Designing a nanobody against the ATP synthase epsilon chain

The target was the ATP synthase epsilon chain from the Bacteroidota/Chlorobiota group.

Target sequence: MEQEKILDVEIVTPQMVIYEGKAQSVSVPGSKSPFQILNNHAPIVSTLDVGLTKIVDESGKLLLFATGSGFTEVHRNKISILVESAFDSAELNSEEIRSELAKAKELFKAQKTAEYEMAVLEIENKLKVAEKARN

Starting nanobody, numbered sequentially along its chain: QVQLVESGGGLVQAGGSLRLSCAASGFTFPIYGTHWYRQAPGKEREWVAAINGSGSSTHYADSVKGRFTISRDNAKNTVYLQMNSLKPEDTAVYYCNVLEILPDGDVDQYWGQGTQVTVSA

Computed backbone of the complex, before any changes:
């Protein structure tokens, strides 16, 4: 009964695996709205926006990740979160991120490209997640 | 208004015991679970123990297993951490972390202000 709620979860970027483990639940930043993935969920592939990914691990501990755009693939009890970037909130430093954000905003101000705009959004997300994790 | 009130910290000699309490109130939705974390000076916050909303499931960090016991009294909406065989290494501020189930089934968290535990040699 309780074992039917255990999920196998990975968060993967092009460079590395950021998280791999067992979880009781996963919440991802779906393009329409955040949604939660539970055991025996119907197979699904969904797009993800820049946002907050939450994992409740097998001990019931809440883990927060700042994740970029990507996809989630869900089949039975296996969930792959395939994103352009992912940062464990435990490794985020708000002062460093504020400096990074200021630089990204200056680049976007000087040249209004989609790439620079996305960079600002991703760094703003990192700051938001870092602050949520501490408060 | 959500309110978490930790209590029970203090100064104790090595080998002694303390019982911490986390009284929770003001939650609109059911509590998913409650955790204790601790943070020693100059160190990162570390997870200590967890109990789910019903009290049917508990988990412990290896460093405290066998010495600490988490429990709950649902009539008082209070979670306890019984700490036995205390060591100087257990010296830290202990934080209560309560997880609330949101209407969409997602989970969010609240932190208490912490209670100091000091274990003298």
């Amino acid at each position: 009964m309780e074992q039917e709620k255990i999920l196998d979860v990975e968060i993967v970027t092009p460079q590395m695996v950021i998280y791999e483990g067992k979880a009781q639940s996963v919440s991802v930043p779906g393009s329409k709205s955040p949604f939660q993935i539970l055991n025996n969920h119907a197979p699904i592939v969904s797009t993800l926006d820049v946002g907050l990914t939450k994992i409740v691990d097998e001990s019931g501990k809440l883990l927060l990740f700042a994740t970029g755009s990507g996809f989630t693939e869900v089949h039975r009890n296996k969930i792959s979160i395939l994103v352009e970037s992912a940062f464990d909130s435990a490794e985020l430093n708000s002062e460093e991120i504020r400096s990074e954000l200021a630089k990204a905003k200056e680049l976007f101000k000087a040249q209004k490209t989609a790439e620079y705009e996305m960079a600002v959004l991703e760094i703003e997300n990192k700051l938001k997640v870092a602050e949520k994790a501490r408060n | 208004q959500v309110q978490l009130v930790e209590s029970g910290g203090g100064l104790v000699q090595a080998g002694g015991s303390l019982r911490l309490s986390c009284a929770a109130s003001g939650f609109t939705f059911p509590i998913y679970g409650t955790h204790w974390y601790r943070q020693a000076p100059g160190k990162e916050r570390e997870w200590v123990a967890a109990i789910n909303g019903s009290g049917s499931s508990t988990h412990y960090a290896d460093s405290v297993k066998g010495r600490f016991t988490i429990s709950r009294d649902n009539a008082k909406n209070t979670v306890y951490l019984q700490m036995n065989s205390l060591k100087p290494e257990d010296t830290a501020v202990y934080y209560c972390n309560v997880l609330e189930i949101l209407p969409d089934g997602d989970v969010d968290q609240y932190w208490g202000q912490g209670t100091q535990v000091t274990v003298s040699a």

Every structure and binding outcome here was predicted by computer, and none was measured.

Introducing Y32I into the starting nanobody was predicted to lower binding sharply. Tyr32, in the CDR1 loop, had hydrogen-bonded to target Gln24 and rested against target Val56. Isoleucine is hydrophobic too, but it is shorter and has no hydroxyl, and the design could not be placed reliably on the target. The starting binder probably depended on this link between CDR1 and the target, and it remained the current lead.

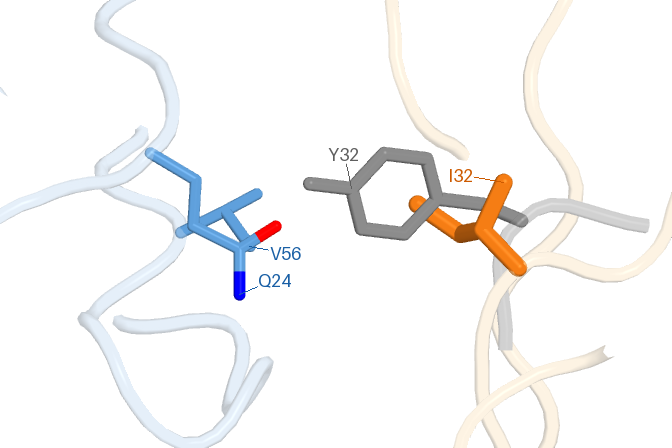
Y32I beside target Gln24 and Val56, with the old side chain in gray, the new one in orange and target residues in blue. The close-ups each come from a single predicted structure, whose polar contacts are dashed; some don't hold up in repeat predictions, and the text doesn't count them.

Grafting H35L, H59Q, L99V and Q109E onto the current lead greatly loosened its modelled grip. His35 in CDR1 had hydrogen-bonded to the backbone of target Gly60 and lain against Gly60 and Lys61. His59 in CDR2 had touched target Ser59, while Leu99 and Gln109 in CDR3 had both met target Leu62. No dependable binding arrangement emerged, and with so much of the interface altered at once, no single replacement could be blamed.

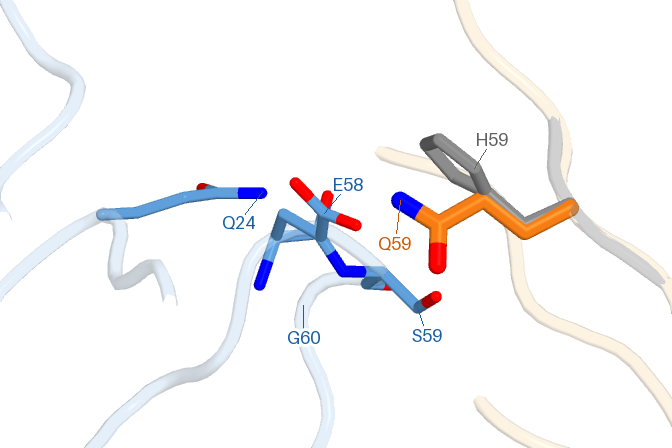
H59Q laid onto the earlier design's pose, near target Gln24, Glu58, Ser59 and Gly60.

Y32R, when placed in the current lead, seemed highly unfavorable to predicted binding. Arginine can donate hydrogen bonds, but it is charged and flexible, and it may have been a poor substitute for the tyrosine that lay on target Val56 while bonding to Gln24. The binder's position became uncertain, and the replacement was dropped.

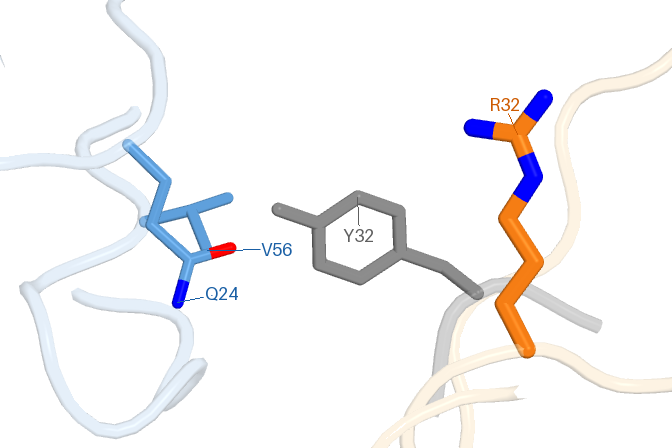
Y32R superimposed on the earlier design's pose, with target Gln24 and Val56.

Next came G33W: computed binding improved over the current lead. Gly33 in CDR1 had made no stable contact, whereas tryptophan hydrogen-bonded to target Gln24 and packed against Gln24, Ser59 and Gly60. Its indole offers a broad surface and an NH donor, a combination that apparently suited this polar patch. There was a cost in CDR3, where Asp106 lost its hydrogen bond to target Ser27 and its packing on Lys54, and binder Asp108 lost its salt bridge to target Lys132. The gains seemed to outweigh those losses, and this design became the current lead.

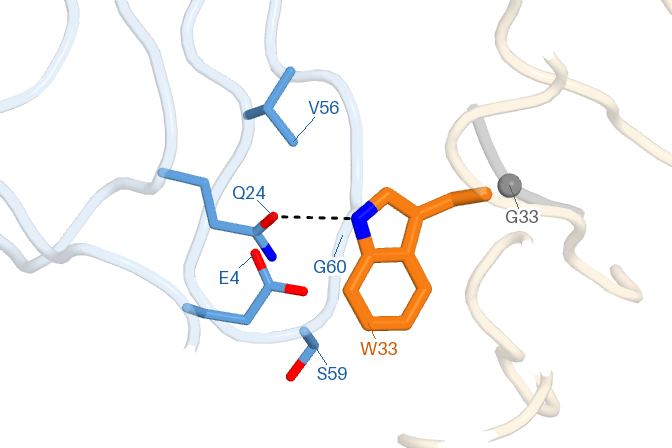
G33W among target Glu4, Gln24, Val56, Ser59 and Gly60.

Following Y32H, L99V, D104T and D106A, the complex showed severely impaired binding in the prediction. Binder His32 kept neither of the tyrosine's contacts, and Ala106 gave up the salt bridge to target Lys54, only grazing Gln36. Binder Thr104 stayed at the fringe, like the aspartate before it. Binder Val99 reached target Val56 as well as Leu62, and binder Val107 gained contact with that same leucine. The added hydrophobic packing may have been too little to repay the lost polar interactions, and none of the replacements was kept.

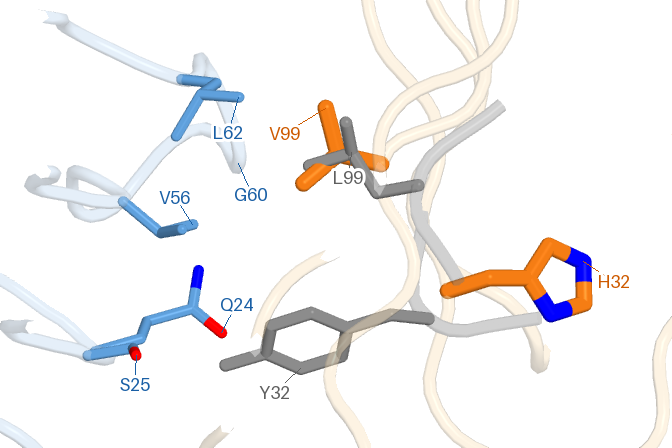
L99V and Y32H with target Gln24, Ser25, Val56, Gly60 and Leu62.

Introducing N52K left predicted binding about where it had been. Asn52 in CDR2 had only brushed target Glu2, and the longer lysine formed a salt bridge with target Glu4. Ion pairs near a chain end often bring little net benefit, because flexible, well-hydrated groups must be held still to form them. That may have applied here, and the current lead kept its asparagine.

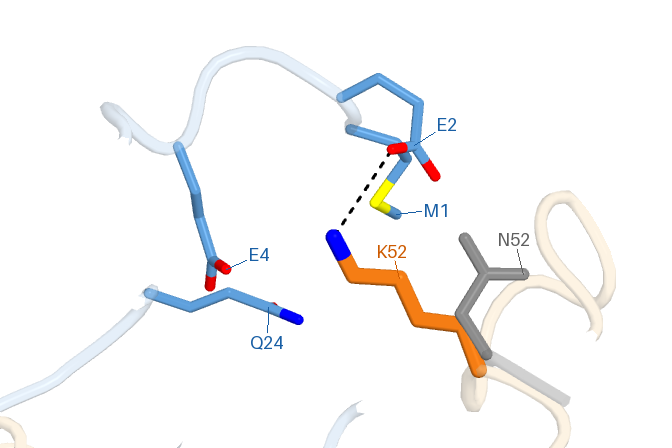
N52K near target Met1, Glu2, Glu4 and Gln24.

Grafting S54K, S56T, H59T and V107Y onto the current lead loosened its computed grip considerably. In CDR2, Ser54 and Ser56 had each hydrogen-bonded to target Glu2, and those bonds disappeared. Binder Thr59 stayed against target Ser59 and added a hydrogen bond to its backbone. In CDR3, Tyr107 retained the valine's backbone bond to target Lys54, added hydrogen bonds to Ser25 and Gln36, and lay against Lys54, Val56 and Leu62. Binder Asp108 also regained its salt bridge to target Lys132. With so many gains, the contacts did not readily explain the decline, though the lost serine bonds or the bulk of tyrosine may have contributed. The design was set aside.

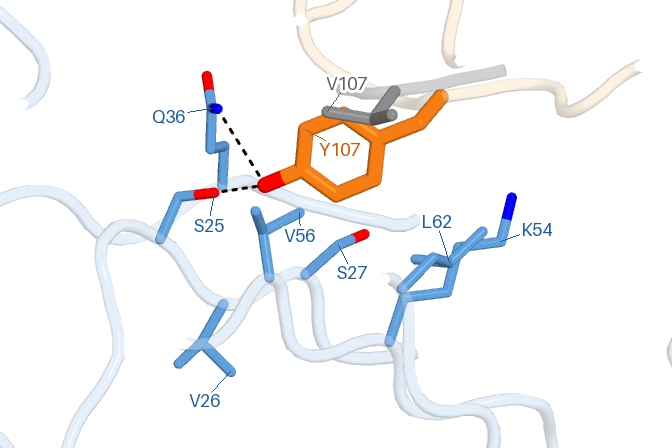
V107Y with target Ser25, Gln36, Lys54, Val56 and Leu62.

Placed together in the current lead, F29Y, Y32I, N52S and I101L appeared favorable to modelled binding, and this design became the current lead. None of the new side chains held a lasting contact with the target, and the interactions of binder Tyr32 with target Gln24 and Val56 were gone, so direct contacts did not account for the gain. An effect on loop shape was one possibility. Y32I had been very damaging alone in the starting binder. Perhaps Trp33, now bonding to target Gln24, had made the tyrosine dispensable, although the accompanying replacements could also have compensated.

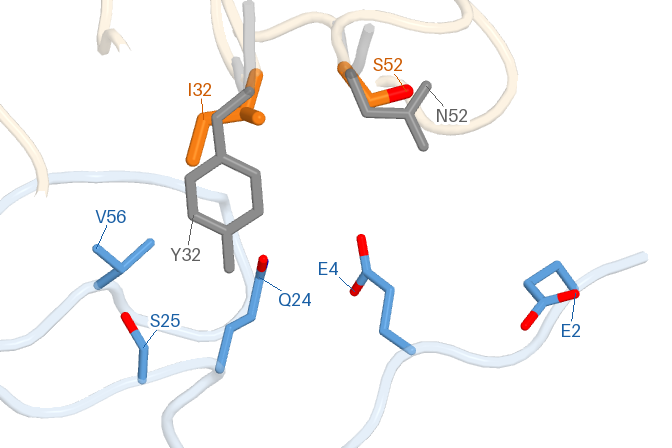
Y32I and N52S with target Glu2, Glu4, Gln24, Ser25 and Val56.

The next replacement was V107W: predicted binding deteriorated steeply against the current lead. Binder Val107 had hydrogen-bonded through its backbone to target Lys54 and set its side chain against Val56. With tryptophan, no trustworthy pose was found. Backbone bonding requires a close approach to the target strand, and a large ring may have been harder to accommodate there, even though tyrosine had preserved the bond in an earlier, also poorer, design. Valine stayed.

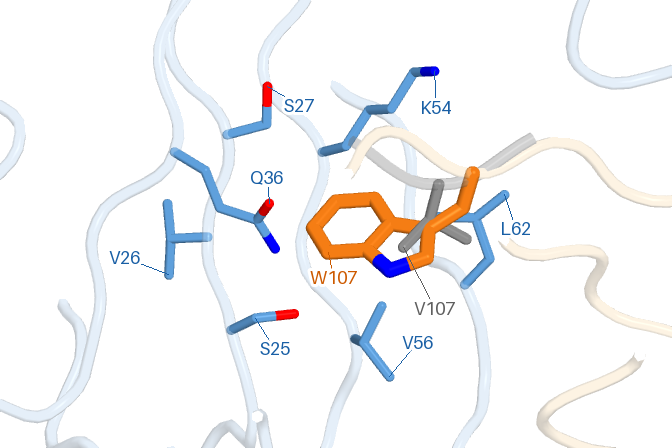
V107W beside target Ser25, Ser27, Gln36, Lys54, Val56 and Leu62.

Following I32M, S52N, G53S and L101I, the complex showed weaker computed binding. Binder Met32 reached target Val56, which isoleucine had not, while binder positions 52, 53 and 101 still made no consistent contact. Elsewhere, binder Asp106 lost its packing against target Gln36. The design undid part of the previous improvement, so indirect effects on the loops were plausible, but no replacement was isolated. The current lead was unchanged.

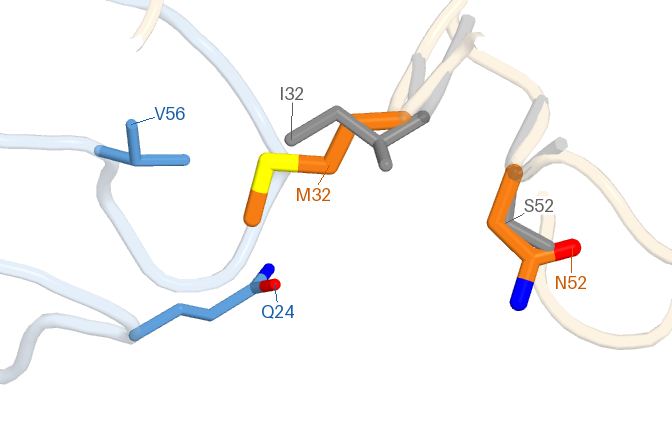
I32M and S52N with target Gln24 and Val56.

Introducing D106N was predicted to lower binding. Binder Asp106 had leaned on target Gln36 and formed a salt bridge with Lys54, whereas asparagine made only a hydrogen bond to that lysine. Because the two side chains are nearly the same size, the comparison suggested that the negative charge itself was useful. Aspartate was retained.

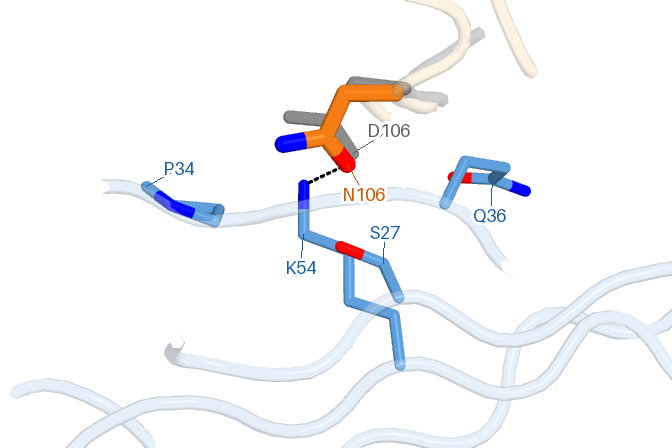
D106N near target Ser27, Pro34, Gln36 and Lys54.

Grafting W33I onto the current lead drastically loosened its modelled grip. The tryptophan had hydrogen-bonded to target Gln24 and spread across Gln24, Ser59 and Gly60. Isoleucine has neither the side-chain donor nor the flat surface, and the design found no convincing place on the target. Hydrophobic character alone seemed insufficient here, so the binder kept Trp33.

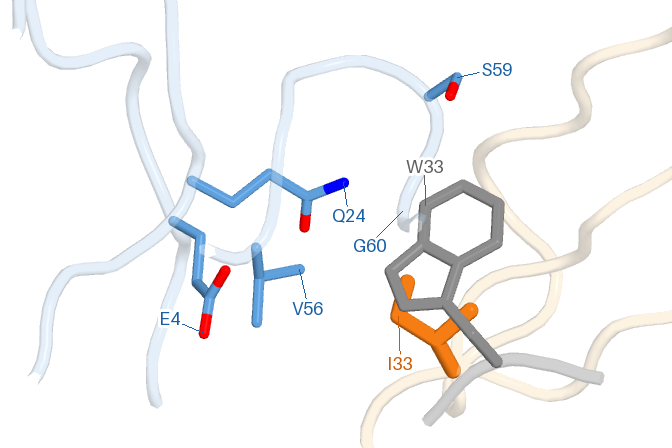
W33I among target Glu4, Gln24, Val56, Ser59 and Gly60.

In the current lead, Q109F seemed strongly unfavorable to predicted binding. Binder Gln109 had touched target Leu62 and hydrogen-bonded to the backbone of Lys132. Phenylalanine packed more widely, against target Leu62, Leu64, Lys132 and Ala133, but could not make that bond. Binder Asp106 also exchanged its packing on target Gln36 for a hydrogen bond to Ser27. The polar link to the target helix may have mattered more than extra nonpolar surface, and the replacement was not kept.

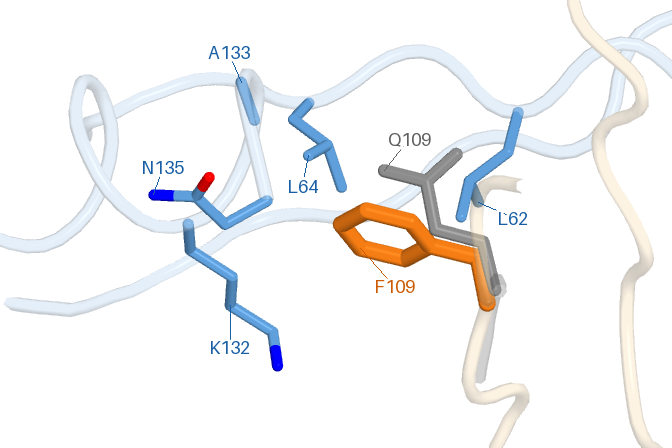
Q109F with target Leu62, Leu64, Lys132, Ala133 and Asn135.

Then came H35G, S57T, G105M and D108R: computed binding fell far below that of the current lead. Glycine removed the histidine side chain that had engaged target Gly60 and Lys61, and arginine put a positive charge where binder Asp108 had paired with target Lys54. Binder Ser57 had lacked any regular contact, and Gly105 had only skimmed target Gln36. The lost histidine and the reversed charge were the likelier causes, but the pose was unreliable and the effects could not be separated. The design was discarded.

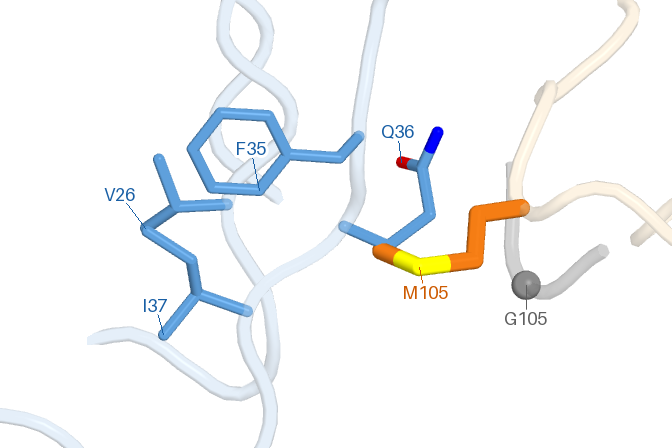
G105M laid onto the earlier design's pose, near target Val26, Phe35, Gln36 and Ile37.

Following D106Y, the complex showed greatly impaired binding in the model and had no well-defined arrangement. Tyrosine removed the charge that had paired with target Lys54 and put a large ring where aspartate had fitted against Gln36. Together with the alanine and asparagine designs, this pointed to a preference for a small acidic side chain, and Asp106 stayed in the binder.

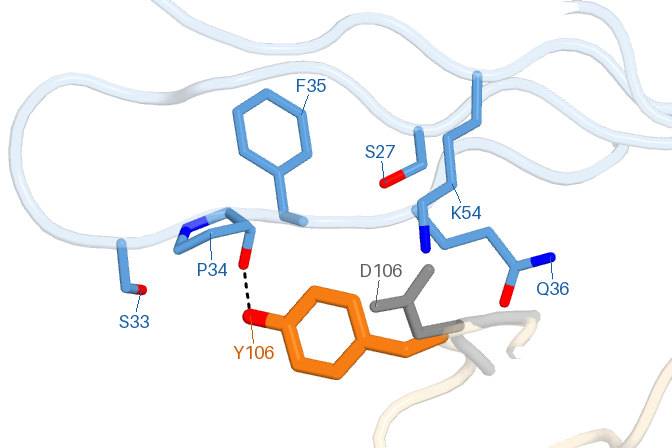
D106Y beside target Ser27, Pro34, Phe35, Gln36 and Lys54.

The best design overall combined G33W with F29Y, Y32I, N52S and I101L. It was predicted to bind far better than the starting nanobody, with moderate confidence in the modelled interface.

Final sequence: QVQLVESGGGLVQAGGSLRLSCAASGFTYPIIWTHWYRQAPGKEREWVAAISGSGSSTHYADSVKGRFTISRDNAKNTVYLQMNSLKPEDTAVYYCNVLELLPDGDVDQYWGQGTQVTVSA

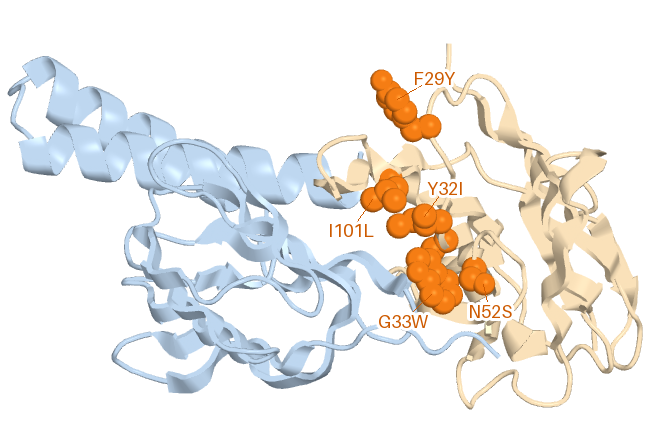
The whole final complex, with the target in pale blue, the binder in pale orange and side chains that differ from the start as orange spheres.

The predictions favored a binder that covered target Gln24 and the Ser59 to Lys61 stretch with rings, especially ones able to hydrogen-bond. Binder Trp33 had the clearest support, alongside His35, His59 and framework Trp47, whose individual contributions were not tested. In CDR3, they favored an acidic Asp106 facing target Lys54, a compact Val107 against target Val56, and a polar Gln109 reaching the backbone of target Lys132. Binder Asp108 also paired with target Lys54, while binder Leu99 and Trp111 rested on target Leu62 and Asn135, respectively.

The predictions argued against exchanging binder Trp33 for a smaller aliphatic residue, removing the charge at 106, or putting large aromatics at 106, 107 or 109, even when these added contacts. Binder position 32 depended on context: losing its tyrosine was tolerated only in a background containing Trp33 and further loop replacements. Overall, they favored preserving well-placed hydrogen bonds and the pairing with target Lys54 over simply enlarging the contact surface.